# Editing a minibinder against an acyl-CoA thioester hydrolase

The target is an acyl-CoA thioester hydrolase from Acetobacteraceae.

Target sequence: MPRHHRATYRVYYEDTDALGVMYYAQYLAYAERGRTEALRTEGASVAEMVRLHGCGFVVRHVSLDCLKPVVLDDLITVVSGVTALGGATVKLNQILERDGVAVARLEVTLACVRPNGSPTRIPQRWREVLEGMRSGE

Starting binder: GKYKWIPFRIKIDAKGNVYFVDKDGNEIKIDVKGYSEEELEKLKEFVKELLKNGILVPFLSPRALAKLLS

All structures and outcomes here are computed, and none has been measured in an experiment.

## Step 1: Pro7Tyr and Arg9Tyr

Q: Do Pro7Tyr and Arg9Tyr tend to improve or spoil binding?

A: They are predicted to spoil it badly. The binder's Pro7 is a loop residue that grazes target Cys66 and Leu67, while Arg9, in its first strand, forms a salt bridge with target Asp65. The variant has no reliable pose. Tyrosine cannot replace arginine's charge or proline's rigidity, so either loss could matter. The starting design remains the running best.

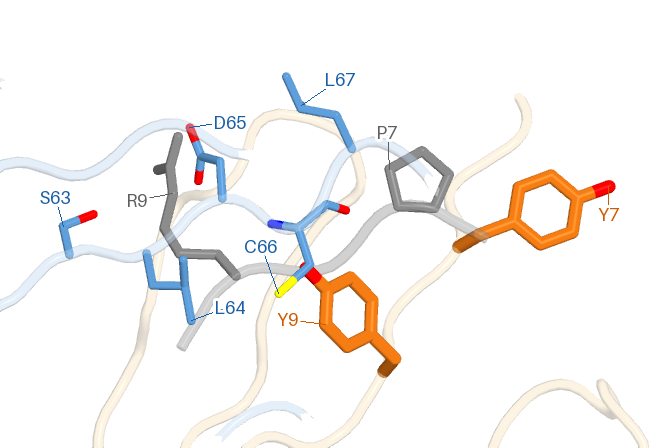
Pro7Tyr and Arg9Tyr laid onto the earlier pose near target Ser63 to Leu67, with old side chains gray, new ones orange and target residues blue. In every panel, a dashed line is a polar contact in that particular model; only those that persist from model to model count as bonds in the text.

## Step 2: Trp5Phe and Ala64Glu

Q: In what direction, if any, would Trp5Phe and Ala64Glu move binding?

A: Upward, in the prediction. The binder's loop residue Trp5 lies against target Cys66, Leu67, Lys68 and Pro69. Phenylalanine covers the same stretch but gives up a hydrogen bond to the Leu67 backbone, which thus seems dispensable. In the binder's second helix, Ala64 had no lasting contact, and Glu64 just brushes target Tyr24. The binder's Pro7 also settles against target Leu67, and its Leu56 against target Val21. Neither edit can be credited alone, and both join the running best.

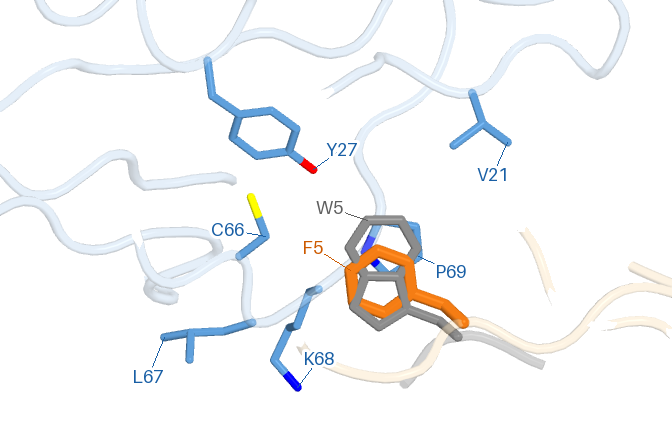
Trp5Phe with target Val21, Tyr27 and Cys66 to Pro69.

## Step 3: Tyr3His, Phe5Asp and Ala14Gly

Q: What's the verdict on Tyr3His, Phe5Asp and Ala14Gly?

A: Strongly unfavourable, with much weaker predicted binding. All three sit in binder loops. Tyr3 rests on target Leu19, Phe5 covers target Cys66 to Pro69, and Ala14 meets target Arg60 through packing and a backbone hydrogen bond. No dependable pose emerges. Aspartate puts a charge where a greasy ring fitted, histidine is more polar than tyrosine, and glycine loosens the backbone, so any could contribute. The edits are dropped.

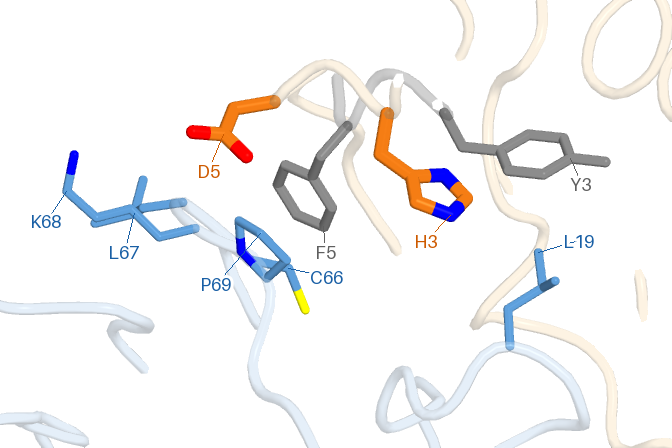
Phe5Asp and Tyr3His laid onto the earlier pose, with target Leu19 and Cys66 to Pro69.

## Step 4: Phe5Tyr, Val18Ala and Pro58Ile

Q: For the variant with Phe5Tyr, Val18Ala and Pro58Ile, which way does binding go?

A: Steeply downward, by the computation. In the running best, Phe5 covers the target's Cys66 to Pro69 stretch, Val18 in the second strand leans on target Tyr24, and the loop residue Pro58 shares a backbone hydrogen bond with that same tyrosine. The variant's pose is too uncertain to read. Losing proline may unsettle the loop that presents this bond, though the added hydroxyl or the smaller alanine could also play a part. The running best stands.

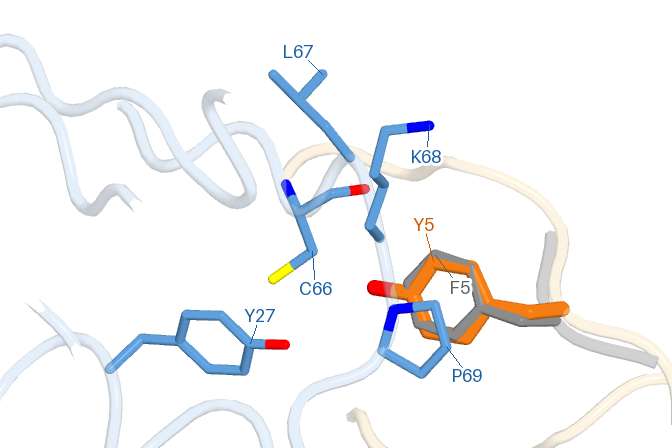
Phe5Tyr with target Tyr27 and Cys66 to Pro69.

## Step 5: Lys11Glu and Leu56Lys

Q: Is the interaction likely to be reinforced by Lys11Glu and Leu56Lys?

A: No, it is predicted to be severely undermined. Lys11, in the binder's first strand, only skims target Val62 and Ser63, whereas Glu11 hydrogen-bonds to target His61 and Ser63 and packs against the serine. At loop position 56, lysine keeps leucine's contact with target Val21 and adds a salt bridge to target Asp17. These gains don't explain the decline. Perhaps pulling charged groups out of water costs more than the new bonds repay. Neither edit is kept.

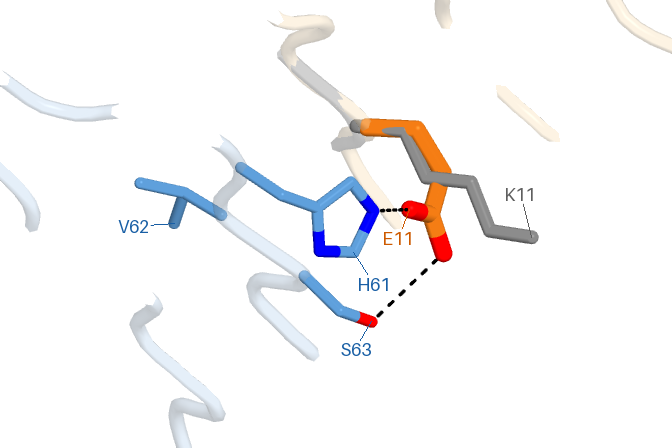
Lys11Glu with target His61, Val62 and Ser63.

## Step 6: Tyr35Ala

Q: Does Tyr35Ala tend to help or harm binding?

A: It is predicted to help. This binder loop position makes no lasting contact with the target as either tyrosine or alanine, so the contacts offer no explanation. Removing a bulky ring might change how the binder's own fold settles, but that is conjecture. Ala35 enters the running best.

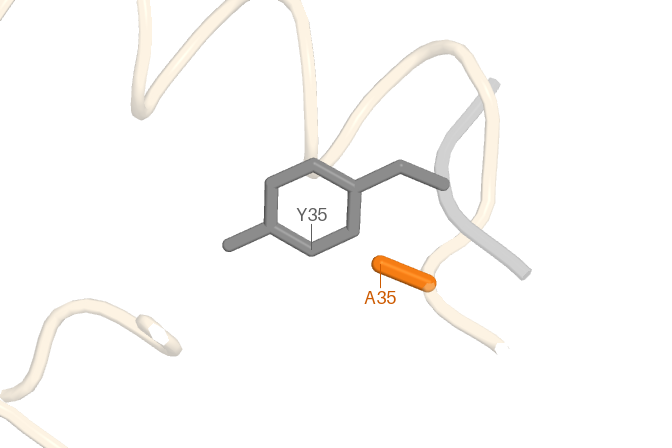
Tyr35Ala, with no target residue near enough to be drawn.

## Step 7: Ile10Ala

Q: Which way, if at all, would Ile10Ala shift binding?

A: Sharply downward, in the model. Ile10, in the binder's first strand, packs against target Tyr24 and Leu64 and forms a backbone hydrogen bond with Leu64. Alanine retains the bond and still touches Leu64, but no longer reaches Tyr24. A new contact between binder Ile12 and target Leu28 does not make up for it. Since this edit comes alone, it suggests that strand pairing needs the support of a sizeable hydrophobic side chain here. Ile10 stays.

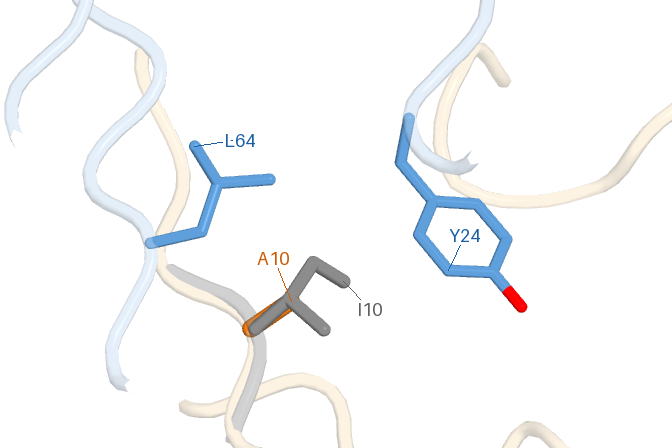
Ile10Ala with target Tyr24 and Leu64.

## Step 8: Lys11Ile, Val18Ala and Leu56Met

Q: What's the verdict on Lys11Ile, Val18Ala and Leu56Met?

A: Favourable: predicted binding improves. Where the binder's Lys11 only grazed the target strand, Ile11 packs against target His61 and Ser63. Isoleucine is branched, uncharged and well suited to strands, which may help here. Ala18 keeps valine's contact with target Tyr24, Met56 keeps leucine's with target Val21, and binder Ile12 gains target Leu28. The credit cannot be divided, and all three edits are carried forward.

Val18Ala is evidently tolerated in this setting, which shifts suspicion in step 4 toward the other two edits.

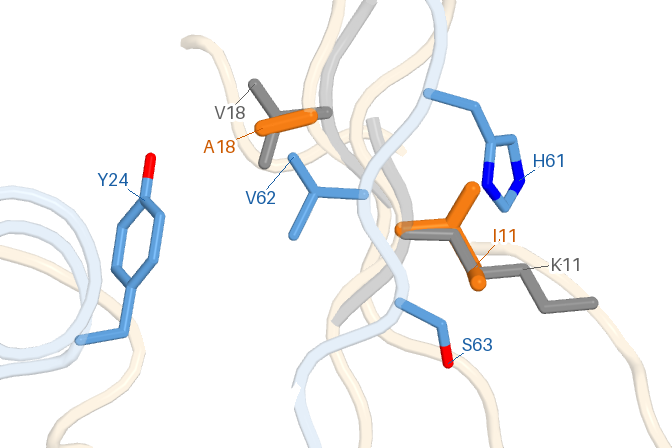
Lys11Ile and Val18Ala with target Tyr24, His61, Val62 and Ser63.

## Step 9: Phe5Met

Q: For the Phe5Met variant, what is the direction of any change in binding?

A: Downward, by a large computed margin. The binder's Phe5 spans target Cys66 to Pro69, but methionine holds only Lys68 and Pro69. Nearby, binder Pro7 loses its packing on target Leu67. Being hydrophobic is apparently not enough: a broad, rigid ring seems to cover this patch better than a flexible chain. The running best keeps Phe5.

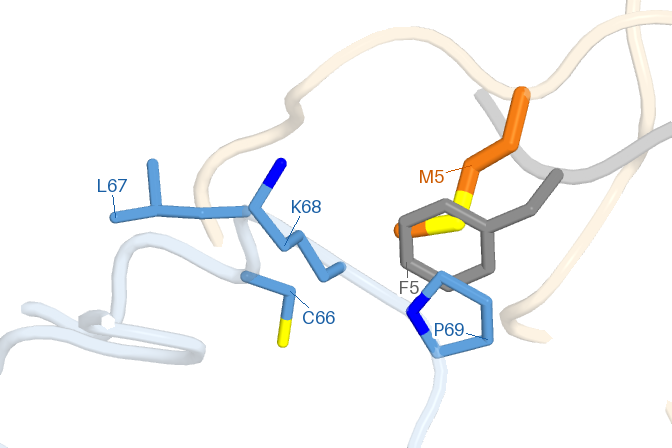
Phe5Met with target Cys66, Leu67, Lys68 and Pro69.

## Step 10: Gly1Ser and Asp31Asn

Q: Are Gly1Ser and Asp31Asn likely to strengthen the interaction?

A: Yes, the prediction has it strengthened. Position 1 is the binder's N-terminus and position 31 is in a loop, and neither has a steady hold on the target before or after. Elsewhere, binder Ala18 loses its contact with target Tyr24. None of this accounts for the gain, so the added hydroxyl or the removed negative charge may act indirectly. Both edits join the running best.

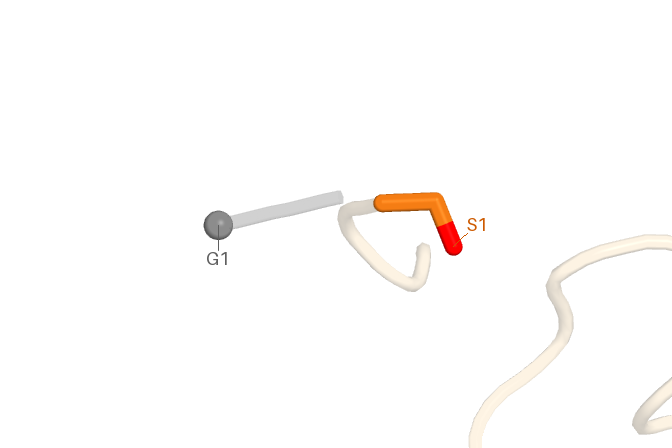
Gly1Ser, with the old binder laid onto the new pose and no target residue near enough to be drawn.

## Step 11: Ile10Glu and Ile30Tyr

Q: Do Ile10Glu and Ile30Tyr tend to improve or spoil binding?

A: They are expected to spoil it severely. The binder's Ile10 and its loop residue Ile30 both press on target Tyr24, and Ile10 also meets target Leu64. The variant finds no trustworthy pose. Glutamate brings a charge into a hydrophobic cluster that already proved sensitive in step 7, making it a plausible culprit, though the larger Tyr30 could also crowd the site. Both are discarded.

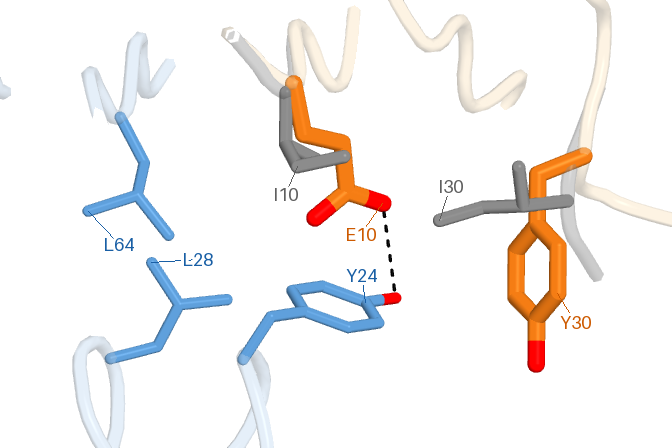
Ile10Glu and Ile30Tyr with target Tyr24, Leu28 and Leu64.

## Step 12: Pro7Val and Phe8Ile

Q: In what direction, if any, would Pro7Val and Phe8Ile move binding?

A: Far downward, according to the prediction. The binder's Val7 packs on target Leu67 as proline did. In the first strand, Ile8 preserves the backbone hydrogen bond with target Cys66 but loses phenylalanine's packing against it. Binder Ala18 regains target Tyr24. The missing ring may leave a gap, or the loop may miss proline's stiffness. The running best is unchanged.

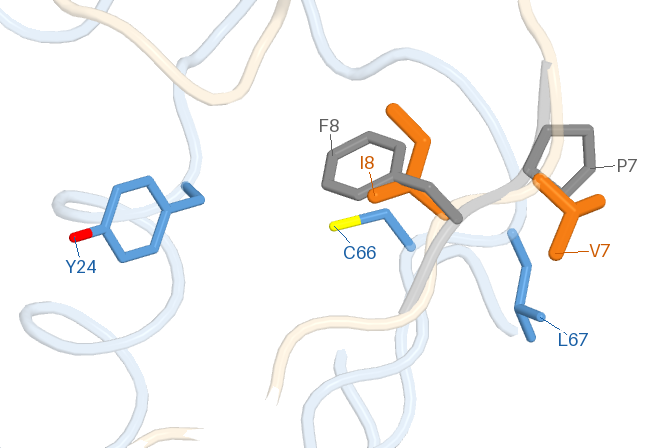
Phe8Ile and Pro7Val with target Tyr24, Cys66 and Leu67.

## Step 13: Phe59Leu and Leu60Ile

Q: What's the verdict on Phe59Leu and Leu60Ile?

A: Very unfavourable, with far weaker modelled binding. These binder loop residues touch the target only lightly. Position 59 grazes target Tyr24 before and after, while position 60 goes from brushing target Tyr23 and Tyr24 to Tyr23 alone. Binder Ala18 picks up target Tyr24. Such small shifts hardly explain the drop, so the original side chains may help shape the loop that carries Pro58. Neither edit is retained.

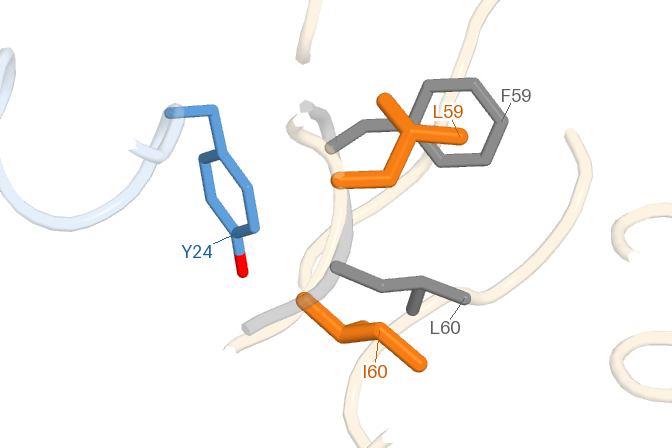
Leu60Ile and Phe59Leu with target Tyr24.

## Step 14: Phe8Asn and Leu60Lys

Q: For the variant with Phe8Asn and Leu60Lys, which way does binding go?

A: Downward: predicted binding deteriorates greatly. Like Ile8 earlier, the binder's Asn8 keeps the backbone bond to target Cys66 without packing against it, and binder Pro7 also slips off target Leu67. Lys60 skims target Tyr23 and Tyr24 much as leucine did. A small polar side chain looks a poor substitute for Phe8, although the charge at position 60 may share the blame. The edits are set aside.

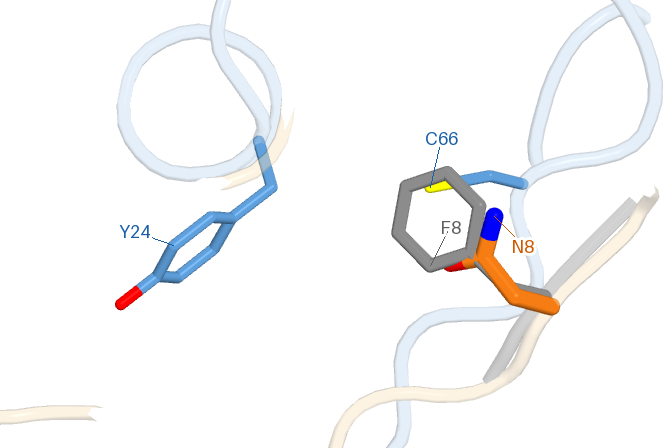
Phe8Asn with target Tyr24 and Cys66.

## Step 15: Tyr3Glu

Q: Is the interaction likely to be reinforced by Tyr3Glu?

A: No, it is predicted to weaken. In the binder's N-terminal loop, Tyr3 rests on target Leu19, which glutamate scarcely reaches. A carboxylate has little to offer a leucine, so lost hydrophobic contact is the likely cause. The penalty is milder than for the lone edits at positions 5 and 10, but Tyr3 stays.

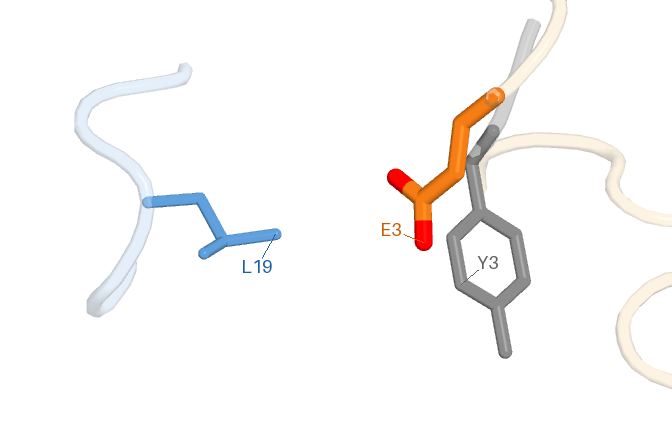
Tyr3Glu with target Leu19.

## Step 16: Asp13Glu and Pro58Lys

Q: Do Asp13Glu and Pro58Lys tend to help or harm binding?

A: They are predicted to harm it greatly. Asp13, in the binder's first strand, lightly touches target Arg60, and Pro58 makes its backbone bond with target Tyr24. The variant cannot be placed with confidence. Aspartate to glutamate preserves the charge, so losing proline's constraint is the more tempting explanation. It echoes step 4, though Pro58 is never changed alone. The running best holds.

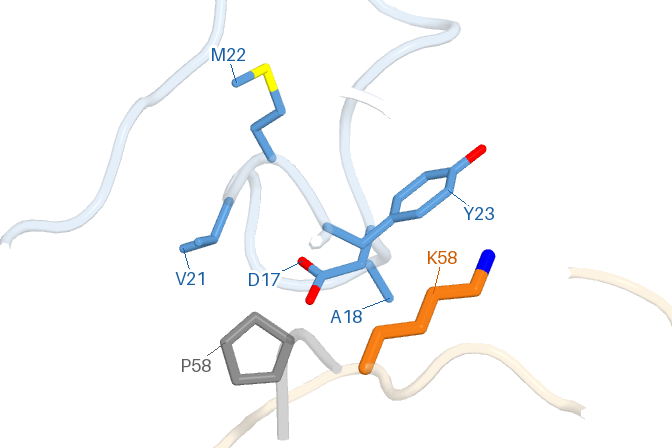
Pro58Lys laid onto the earlier pose, with target Asp17, Ala18, Val21, Met22 and Tyr23.

## Step 17: Phe8Leu and Leu60Phe

Q: Which way, if at all, would Phe8Leu and Leu60Phe shift binding?

A: Downward, in the prediction. The binder's Leu8 keeps both the backbone bond and the packing with target Cys66, while Phe60 grazes target Asp17 and Tyr23 instead of Tyr23 and Tyr24. Binder Pro58 gains packing on target Tyr23 and Cys66, and Ala18 on target Tyr24, but Pro7 loses target Leu67. The preserved Cys66 packing may be why the decline is smaller than with Ile8 or Asn8, though the accompanying edits differ. Neither edit is adopted.

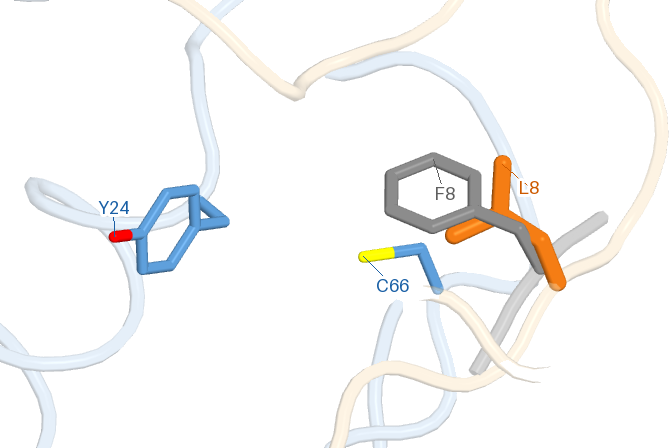
Phe8Leu with target Tyr24 and Cys66.

## The final design

The overall best is the design from step 10, carrying Gly1Ser, Trp5Phe, Lys11Ile, Val18Ala, Asp31Asn, Tyr35Ala, Leu56Met and Ala64Glu. Its interface is modelled with confidence, and it is predicted to bind far better than the starting design.

Final binder: SKYKFIPFRIIIDAKGNAYFVDKDGNEIKINVKGASEEELEKLKEFVKELLKNGIMVPFLSPRELAKLLS

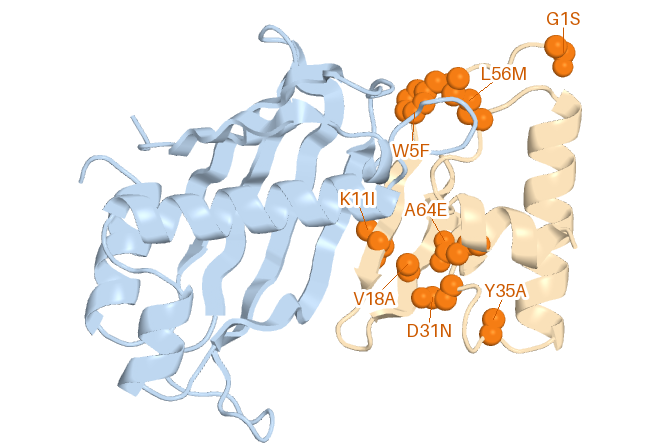
The whole final complex, with the target pale blue, the binder pale orange and side chains that differ from the start as orange spheres.

## What this target wants from a binder

The predictions favor a binder strand paired with the target's, with backbone hydrogen bonds from binder positions 8, 10, 12 and 14 to target Cys66, Leu64, Val62 and Arg60. Mostly hydrophobic side chains support that pairing: Phe8 on target Cys66, Ile10 on Tyr24 and Leu64, Ile11 on His61 and Ser63, and Ile12 on Leu28 and Val62. The binder's Arg9 adds a salt bridge to target Asp65.

Ahead of the strand, they favor aromatic rings, with Phe5 across target Cys66 to Pro69 and Tyr3 on target Leu19, alongside Pro7 on target Leu67. Single edits give the clearest evidence for binder positions 3, 5 and 10. Around target Tyr24 and its neighbours, the favored design keeps Ile30, Met56 and the stretch from Pro58 to Pro62, including Phe59 and Leu60 despite their light contacts.

The predictions advise against shrinking Ile10, trading Phe5 for a flexible chain, or putting charges against hydrophobic patches. Variants that replace Phe8 or Pro58 also fare poorly, though always with other edits present. Extra hydrogen bonds and salt bridges do not guarantee a better predicted outcome, and some gains come from positions with no steady contact with the target.